How does a binder grip a surface that mixes opposite charges, polar groups and patches of hydrocarbon? Each polar group it buries gives up water and needs a partner in return, while the nonpolar patches need side chains of matching shape. This site, formed by helices and loops of a putative transcriptional regulator from Bacillota, poses that problem to a 117-residue nanobody.

Target: MKNKIREIRKNKSITQTELANSIGISRPYLSDIERGVANPGGDIIIKIANYLNLLVEEIFFTNHVNHDEQKENPKYKNHVI

Starting nanobody: QVQLQESGGGLVQPGGSLRLSCAASGFTFSTYVMRWYRQAPGEEREFVAFINRSGSLINYADSVKGRFTISRDNGKNTLYLQMNSLKPEDTAVYFCVADDGISRPSWGQGTQVTVSS

Here is the predicted structure of the unmutated complex.
């Protein structure tokens, strides 16, 4: 899952350990999330957004979201996450 | 613009209690998430506690869970930290930090807490 967590966190001078502790996950798991190799559940996504005081879509996004894309393969579920 | 003033620090014996306050002005307090950090001499700053805009999501560092309570009063533009069962390792300068999500977080000047016999 593509995201800007590392960039945003560094601009706020927040360490991985601080963020991971604040949202109740391990630092290695947060590292996997930041690198895009883990797909966190909705509760973790919401906690990250709350901690950074940003909307989910300001932090997480996909590579294939496209309005011109037709057919049944819609993008990710929008605001429900 | 963002102005943060911590108060309530002081000297206290082990096992004692202190209540820190952070008076906020120059911004819309209710739209900011708030944090407490602390820094002992010669050490890096350490996260202590977090509270979201409404107070519905709160988290603590493991070292203070069960002893410290963060709260906010959006009507008075004030953030609090109730510190109970204080230990010598809690000795530090405590900082109030305000974050609107967009700008760099704003830091107060800090208030000294000293836990010593």
């Amino acid at each position: 899952m593509k995201n800007k967590i590392r960039e945003i966190r560094k601009n706020k001078s927040i360490t991985q350990t601080e963020l991971a502790n604040s949202i109740g996950i391990s630092r290695p798991y947060l590292s996997d999330i930041e690198r895009g190799v883990a797909n966190p559940g909705g509760d973790i996504i919401i906690k990250i957004a709350n901690y950074l005081n940003l909307l989910v879509e300001e932090i997480f996004f996909t590579n294939h979201v496209n309005h011109d894309e037709q057919k049944e393969n819609p993008k990710y579920k929008n605001h429900v996450i | 613009q963002v102005q943060l003033q911590e108060s309530g620090g002081g000297l206290v014996q082990p096992g004692g209690s202190l209540r820190l306050s952070c008076a906020a002005s120059g911004f819309t307090f209710s739209t900011y998430v708030m944090r407490w950090y602390r820094q002992a001499p010669g050490e890096e700053r350490e996260f202590v506690a977090f509270i979201n805009r409404s107070g519905s999501l709160i988290n603590y560092a493991d070292s203070v869970k069960g002893r410290f309570t963060i709260s906010r009063d959006n009507g008075k533009n004030t953030l609090y930290l109730q510190m109970n069962s204080l230990k010598p390792e809690d000795t530090a300068v405590y900082f109030c930090v305000a974050d609107d999500g967009i700008s760099r977080p704003s830091w107060g000047q800090g208030t000294q807490v000293t836990v010593s016999s």

Numbering runs sequentially along each chain, without an antibody scheme. The site includes the target's charged K12, E18 and K47, polar S22, N50 and N53, aromatic Y51 and aliphatic L54. Every structure and outcome here comes from computer prediction, and none is measured in an experiment. Each round mutates the baseline, the best design so far, and is compared with it.

## Round 1: positions 33 and 52

Problem: What does V33→A + N52→S do to the starting nanobody?

Solution: The pair is predicted to be neutral, and the baseline stays. In CDR1, A33 rests against the target's N53 as valine does. In CDR2, the shorter S52 gives up asparagine's hydrogen bond to the target's N50, with no evident net cost.

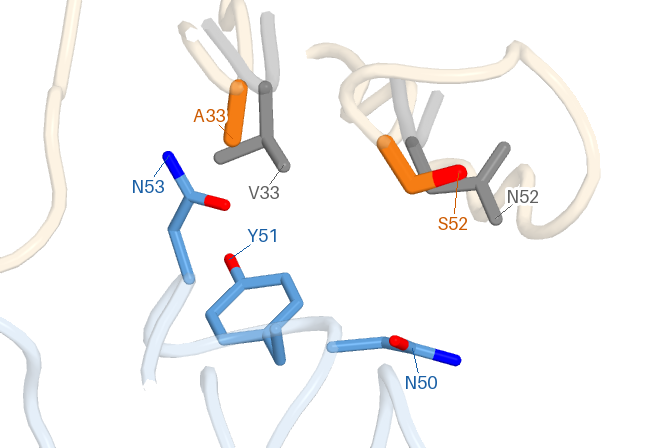
V33→A + N52→S beside target N50, Y51 and N53, with old side chains gray, new ones orange and target residues blue. The close-ups each come from a single predicted structure, whose polar contacts are dashed; some don't hold up in repeat predictions, and the text doesn't count them.

## Round 2: positions 53 and 100

Problem: How does the nanobody respond to R53→H + D100→T?

Solution: Computed binding goes down. In the baseline, R53 of CDR2 and the backbone of D100 in CDR3 both hydrogen-bond to the target's N53. Histidine may lack arginine's reach, but the variant has no reliable pose in which to check.

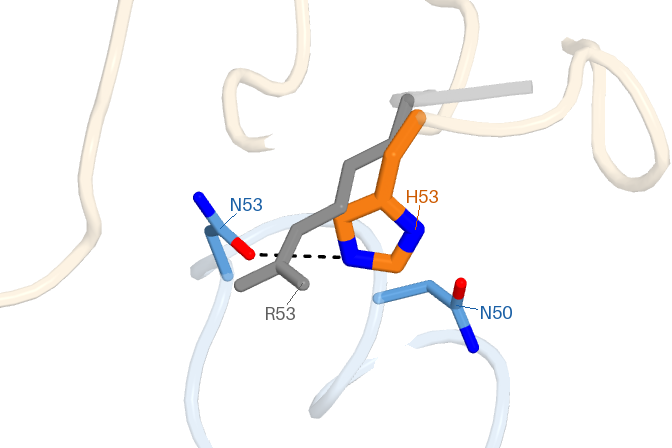
R53→H near target N50 and N53.

## Round 3: positions 33, 100 and 102

Problem: What follows from V33→I + D100→Y + I102→T?

Solution: Predicted binding is reduced, and the docking becomes uncertain. The binder's V33 and D100 both meet the target's N53, while I102 only grazes target K12. Larger side chains might crowd that asparagine, though no mutation is tested alone.

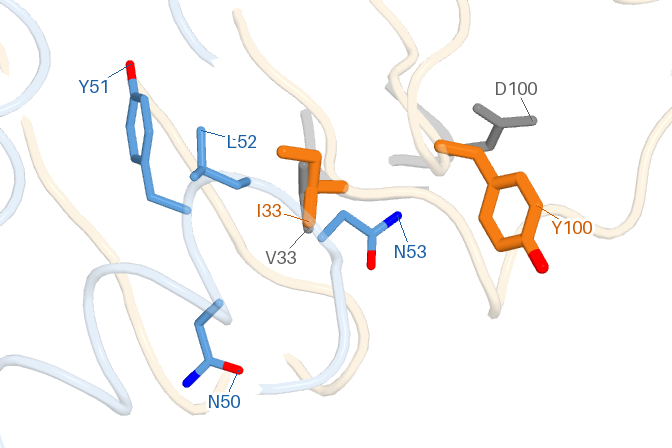
V33→I + D100→Y among target N50, Y51, L52 and N53.

## Round 4: positions 35 and 100

Problem: What is the effect of R35→D + D100→Q?

Solution: The modelled interaction gets much weaker, with no dependable pose. R35 in CDR1 lies against the target's Y51 and hydrogen-bonds to its side chain and backbone. Aspartate is short and brings negative charge toward target E18, which plausibly matters more than the change at 100, where the contact uses backbone.

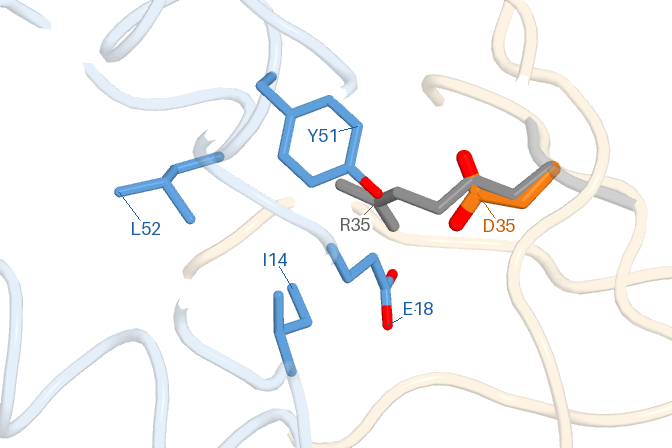
R35→D, laid onto the earlier pose, with target I14, E18, Y51 and L52.

## Round 5: positions 100, 101 and 105

Problem: How does CDR3 take D100→S + G101→W + P105→R?

Solution: The set is predicted to be highly damaging. In the baseline, D100 bonds to the target's N53, while the G101 backbone bonds to target K12 and P105 leans on it. Tryptophan may distort the loop and arginine may repel the lysine, but the variant's placement is too uncertain to say.

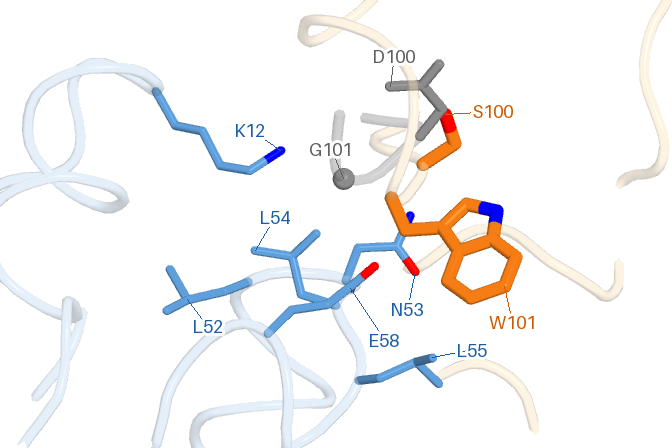
G101→W + D100→S near target K12, N53, L54 and E58.

## Round 6: positions 57 and 99

Problem: What happens with L57→Y + D99→K?

Solution: Computed binding drops steeply, and no trustworthy complex emerges. D99 in CDR3 forms a salt bridge with the target's K12, so lysine would turn attraction into repulsion. Tyrosine may also fit poorly where L57 of CDR2 touches target K47 and N50.

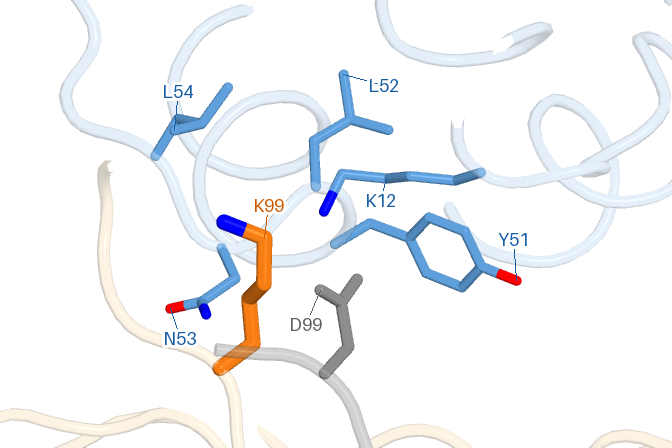
D99→K beside target K12, Y51, N53 and L54.

## Round 7: positions 31, 57 and 103

Problem: What does T31→N + L57→M + S103→G bring?

Solution: Predicted binding is greatly improved, and this becomes the baseline. N31 in CDR1 keeps the backbone bond to the target's N53, M57 still covers target K47 and N50, and G103 in CDR3, like serine, hardly reaches target K12. The binder's R53 even loses its hydrogen bond to target N53. Flexible methionine or glycine may ease the fit, but the contacts do not explain the gain.

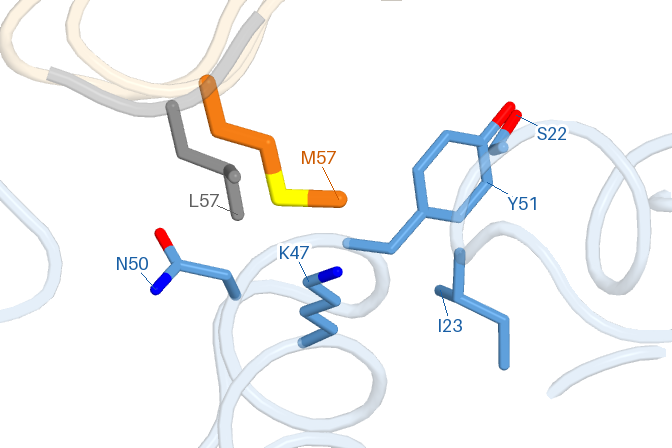
L57→M among target S22, I23, K47, N50 and Y51.

## Round 8: positions 35, 53 and 54

Problem: How do the aromatic mutations R35→Y + R53→W + S54→Y fare?

Solution: They are predicted to be strongly deleterious, leaving the pose unresolved. In this baseline, R35 forms a salt bridge with the target's E18, which tyrosine cannot replace. The binder's R53 and S54 touch target I81, and R53 also target N53, where large rings may not fit.

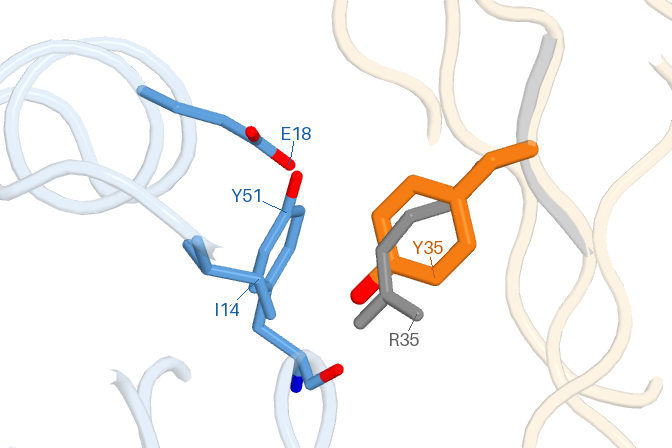
R35→Y, placed on the earlier pose, with target I14, E18 and Y51.

## Round 9: positions 59, 101 and 103

Problem: Where does N59→S + G101→V + G103→R lead?

Solution: The modelled interaction gets weaker. S59 in CDR2 hydrogen-bonds to the target's S22, though no longer to its backbone. V101 trades glycine's backbone bond to target K12 for packing on target N53 and L54, and R103 remains peripheral. New backbone bonds, from binder Y60 to target N21 and binder D100 to target K12, suggest a shifted fit that does not repay the losses.

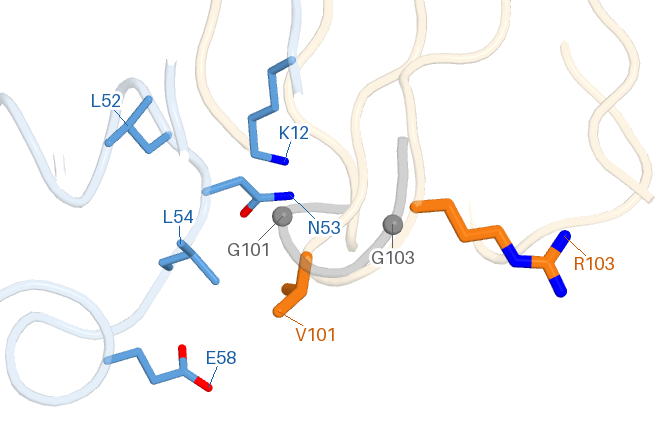
G101→V + G103→R near target K12, N53, L54 and E58.

## Round 10: positions 33 and 105

Problem: What does V33→A + P105→Q do to this baseline?

Solution: Computed binding goes down sharply. Yet A33 still touches the target's N53, Q105 keeps proline's packing on target K12 and adds a hydrogen bond to its backbone, and binder R53 regains its bond to target N53. These contacts do not account for the loss.

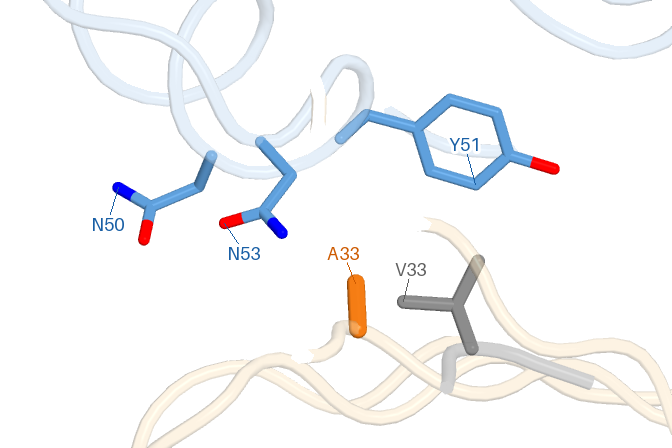
V33→A beside target N50, Y51 and N53.

## Round 11: positions 50, 53 and 101

Problem: What comes of F50→L + R53→D + G101→E?

Solution: Predicted binding is greatly reduced, with no credible docking. Leucine removes the CDR2 ring that lies against the target's Y51, aspartate shortens the residue touching target N53 and I81, and glutamate may constrain the backbone that bonds to target K12. Any of these could be responsible.

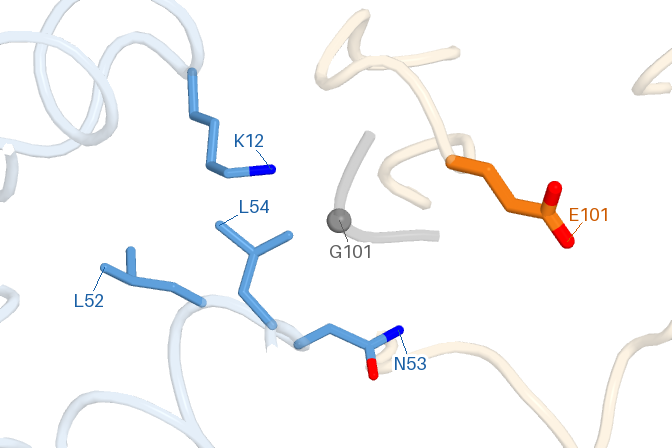
G101→E, overlaid on the earlier pose, with target K12, L52, N53 and L54.

## Round 12: positions 100 and 102

Problem: How does CDR3 respond to D100→S + I102→L?

Solution: The pair is predicted to be beneficial and is carried forward. D100 only skims the target's N53 and K77 in the outgoing baseline, whereas S100 makes a backbone bond to that asparagine, as the side chain of binder R53 again does. L102 lightly brushes target L54 and E58 as well as K12. A small, uncharged residue at 100 may help the loop settle, though leucine could share the credit.

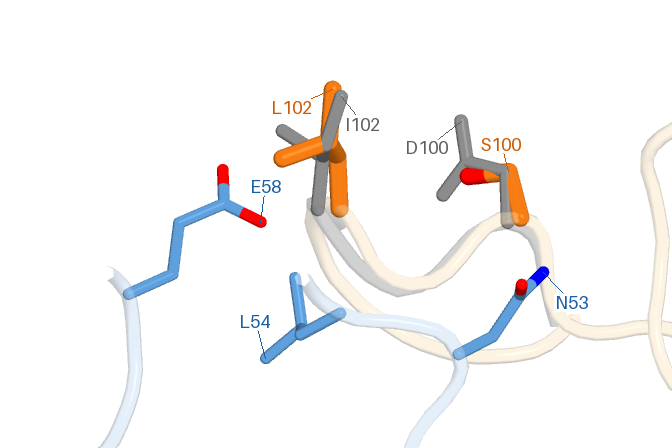
I102→L + D100→S near target N53, L54 and E58.

## Round 13: positions 31, 33 and 50

Problem: What is the result of N31→F + V33→R + F50→Y?

Solution: The modelled interaction becomes far weaker and its geometry unclear. The binder's N31 and V33 sit against the target's N53, and binder F50 against target Y51. Every replacement is larger, so crowding is a reasonable guess.

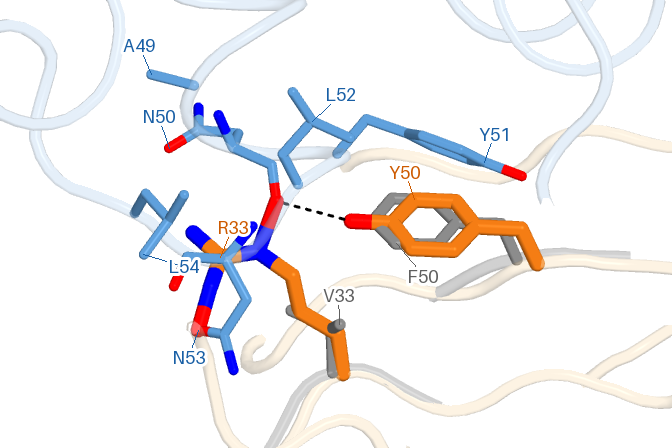
V33→R + F50→Y along target A49 to L54.

## Round 14: positions 50 and 57

Problem: How does CDR2 take F50→L + M57→T?

Solution: This is predicted to be severely damaging, and no firm pose remains. The binder's F50 and M57 cover the target helix bearing K47, N50 and Y51. Smaller side chains probably leave that surface poorly filled. F50→L also appears in round 11, but never alone.

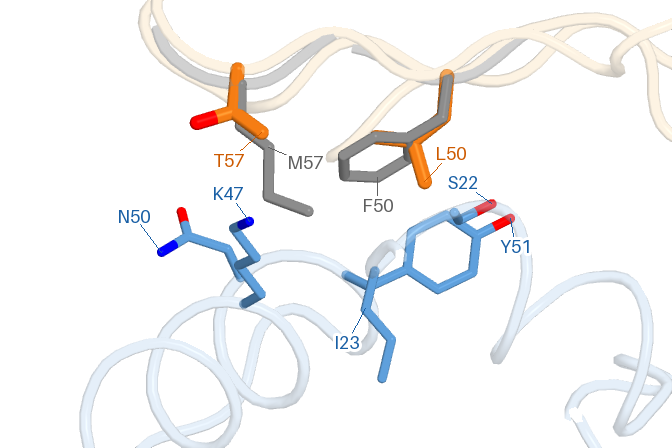
M57→T + F50→L, set on the earlier pose, with target S22, K47, N50 and Y51.

## Round 15: positions 35, 102 and 104

Problem: What happens with R35→E + L102→D + R104→T?

Solution: Computed binding falls a long way, without a reliable structure. Glutamate replaces the arginine that grips the target's E18 and Y51, setting like charges near each other. That is the likeliest cause, since binder L102 touches the target only lightly and R104 just grazes target N11.

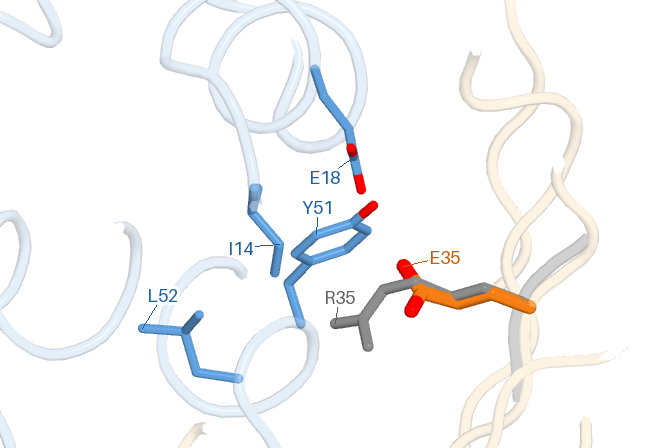
R35→E, superposed on the earlier pose, with target I14, E18, Y51 and L52.

## Round 16: positions 31, 33 and 105

Problem: What does N31→T + V33→A + P105→Q do?

Solution: The set is predicted to be advantageous and becomes the baseline. T31 and A33 preserve the contacts with the target's N53, Q105 adds a hydrogen bond to the backbone of target K12, and binder L102 now packs against target L54. V33→A + P105→Q is strongly deleterious in the round 10 prediction, so its effect appears to depend on context, here the binder's T31, S100 and L102.

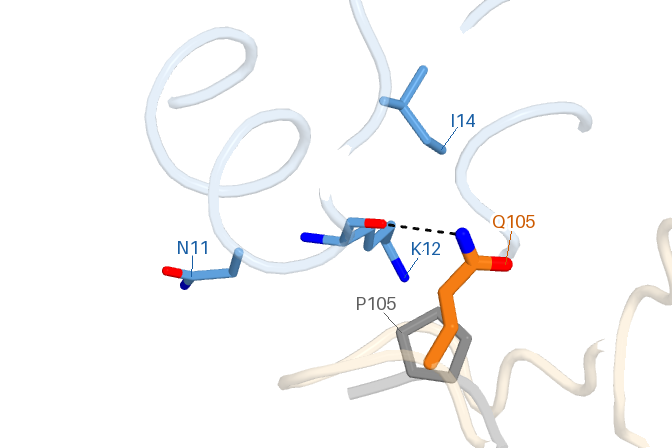
P105→Q beside target N11, K12 and I14.

## Round 17: positions 53 and 100

Problem: How does the design fare with R53→I + S100→R?

Solution: Predicted binding is much reduced. The binder's I53 cannot form arginine's hydrogen bond and scarcely reaches the target's N53, while R100 loses serine's backbone bond to it and finds no lasting partner. The salt bridge from binder R35 to target E18 also disappears, suggesting that the disturbance spreads.

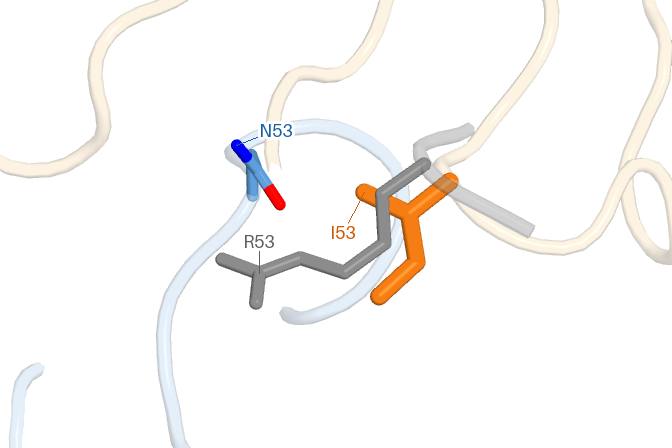
R53→I beside target N53.

## What the target wants

The best design is that of round 16, with a confidently modelled interface and predicted binding far better than at the start. It carries V33→A + L57→M + D100→S + I102→L + S103→G + P105→Q.

Final nanobody: QVQLQESGGGLVQPGGSLRLSCAASGFTFSTYAMRWYRQAPGEEREFVAFINRSGSMINYADSVKGRFTISRDNGKNTLYLQMNSLKPEDTAVYFCVADSGLGRQSWGQGTQVTVSS

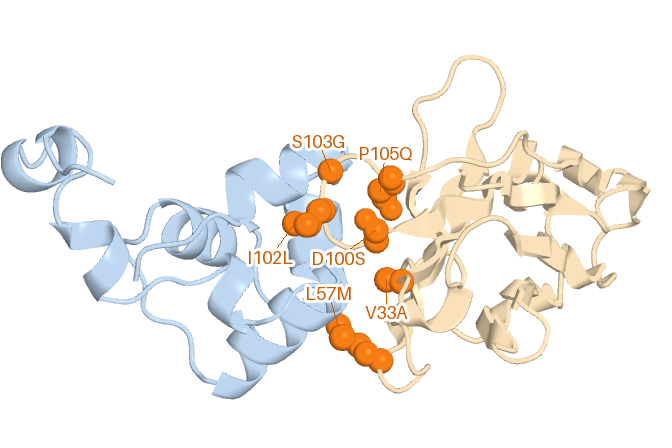
The whole final complex, with the target pale blue, the binder pale orange and side chains that differ from the start as orange spheres.

The predictions favor complementary charges: binder R35 at the target's E18 and Y51, and binder D99 at target K12. Framework Y37 and F47 also meet target E18, though neither is varied. Along the target's K47 to Y51, they favor aromatic F50 and flexible M57 on the binder, with polar N59 reaching target S22.

The target's N53 gathers backbone bonds from binder positions 31, 99 and 100. Around it, the preferred binder side chains are small at 33 and 100, with a long hydrogen-bond donor, arginine, at 53. CDR3 does best with glycine at 101, leucine at 102 against target L54 and, in this setting, glutamine at 105 against target K12.

The predictions argue against reversing the charges at binder positions 35 and 99, adding bulk at 33, 100 or 101, and shrinking 50 and 57 together. Because every round combines mutations, these preferences are inferences, and an added hydrogen bond alone does not guarantee better computed binding.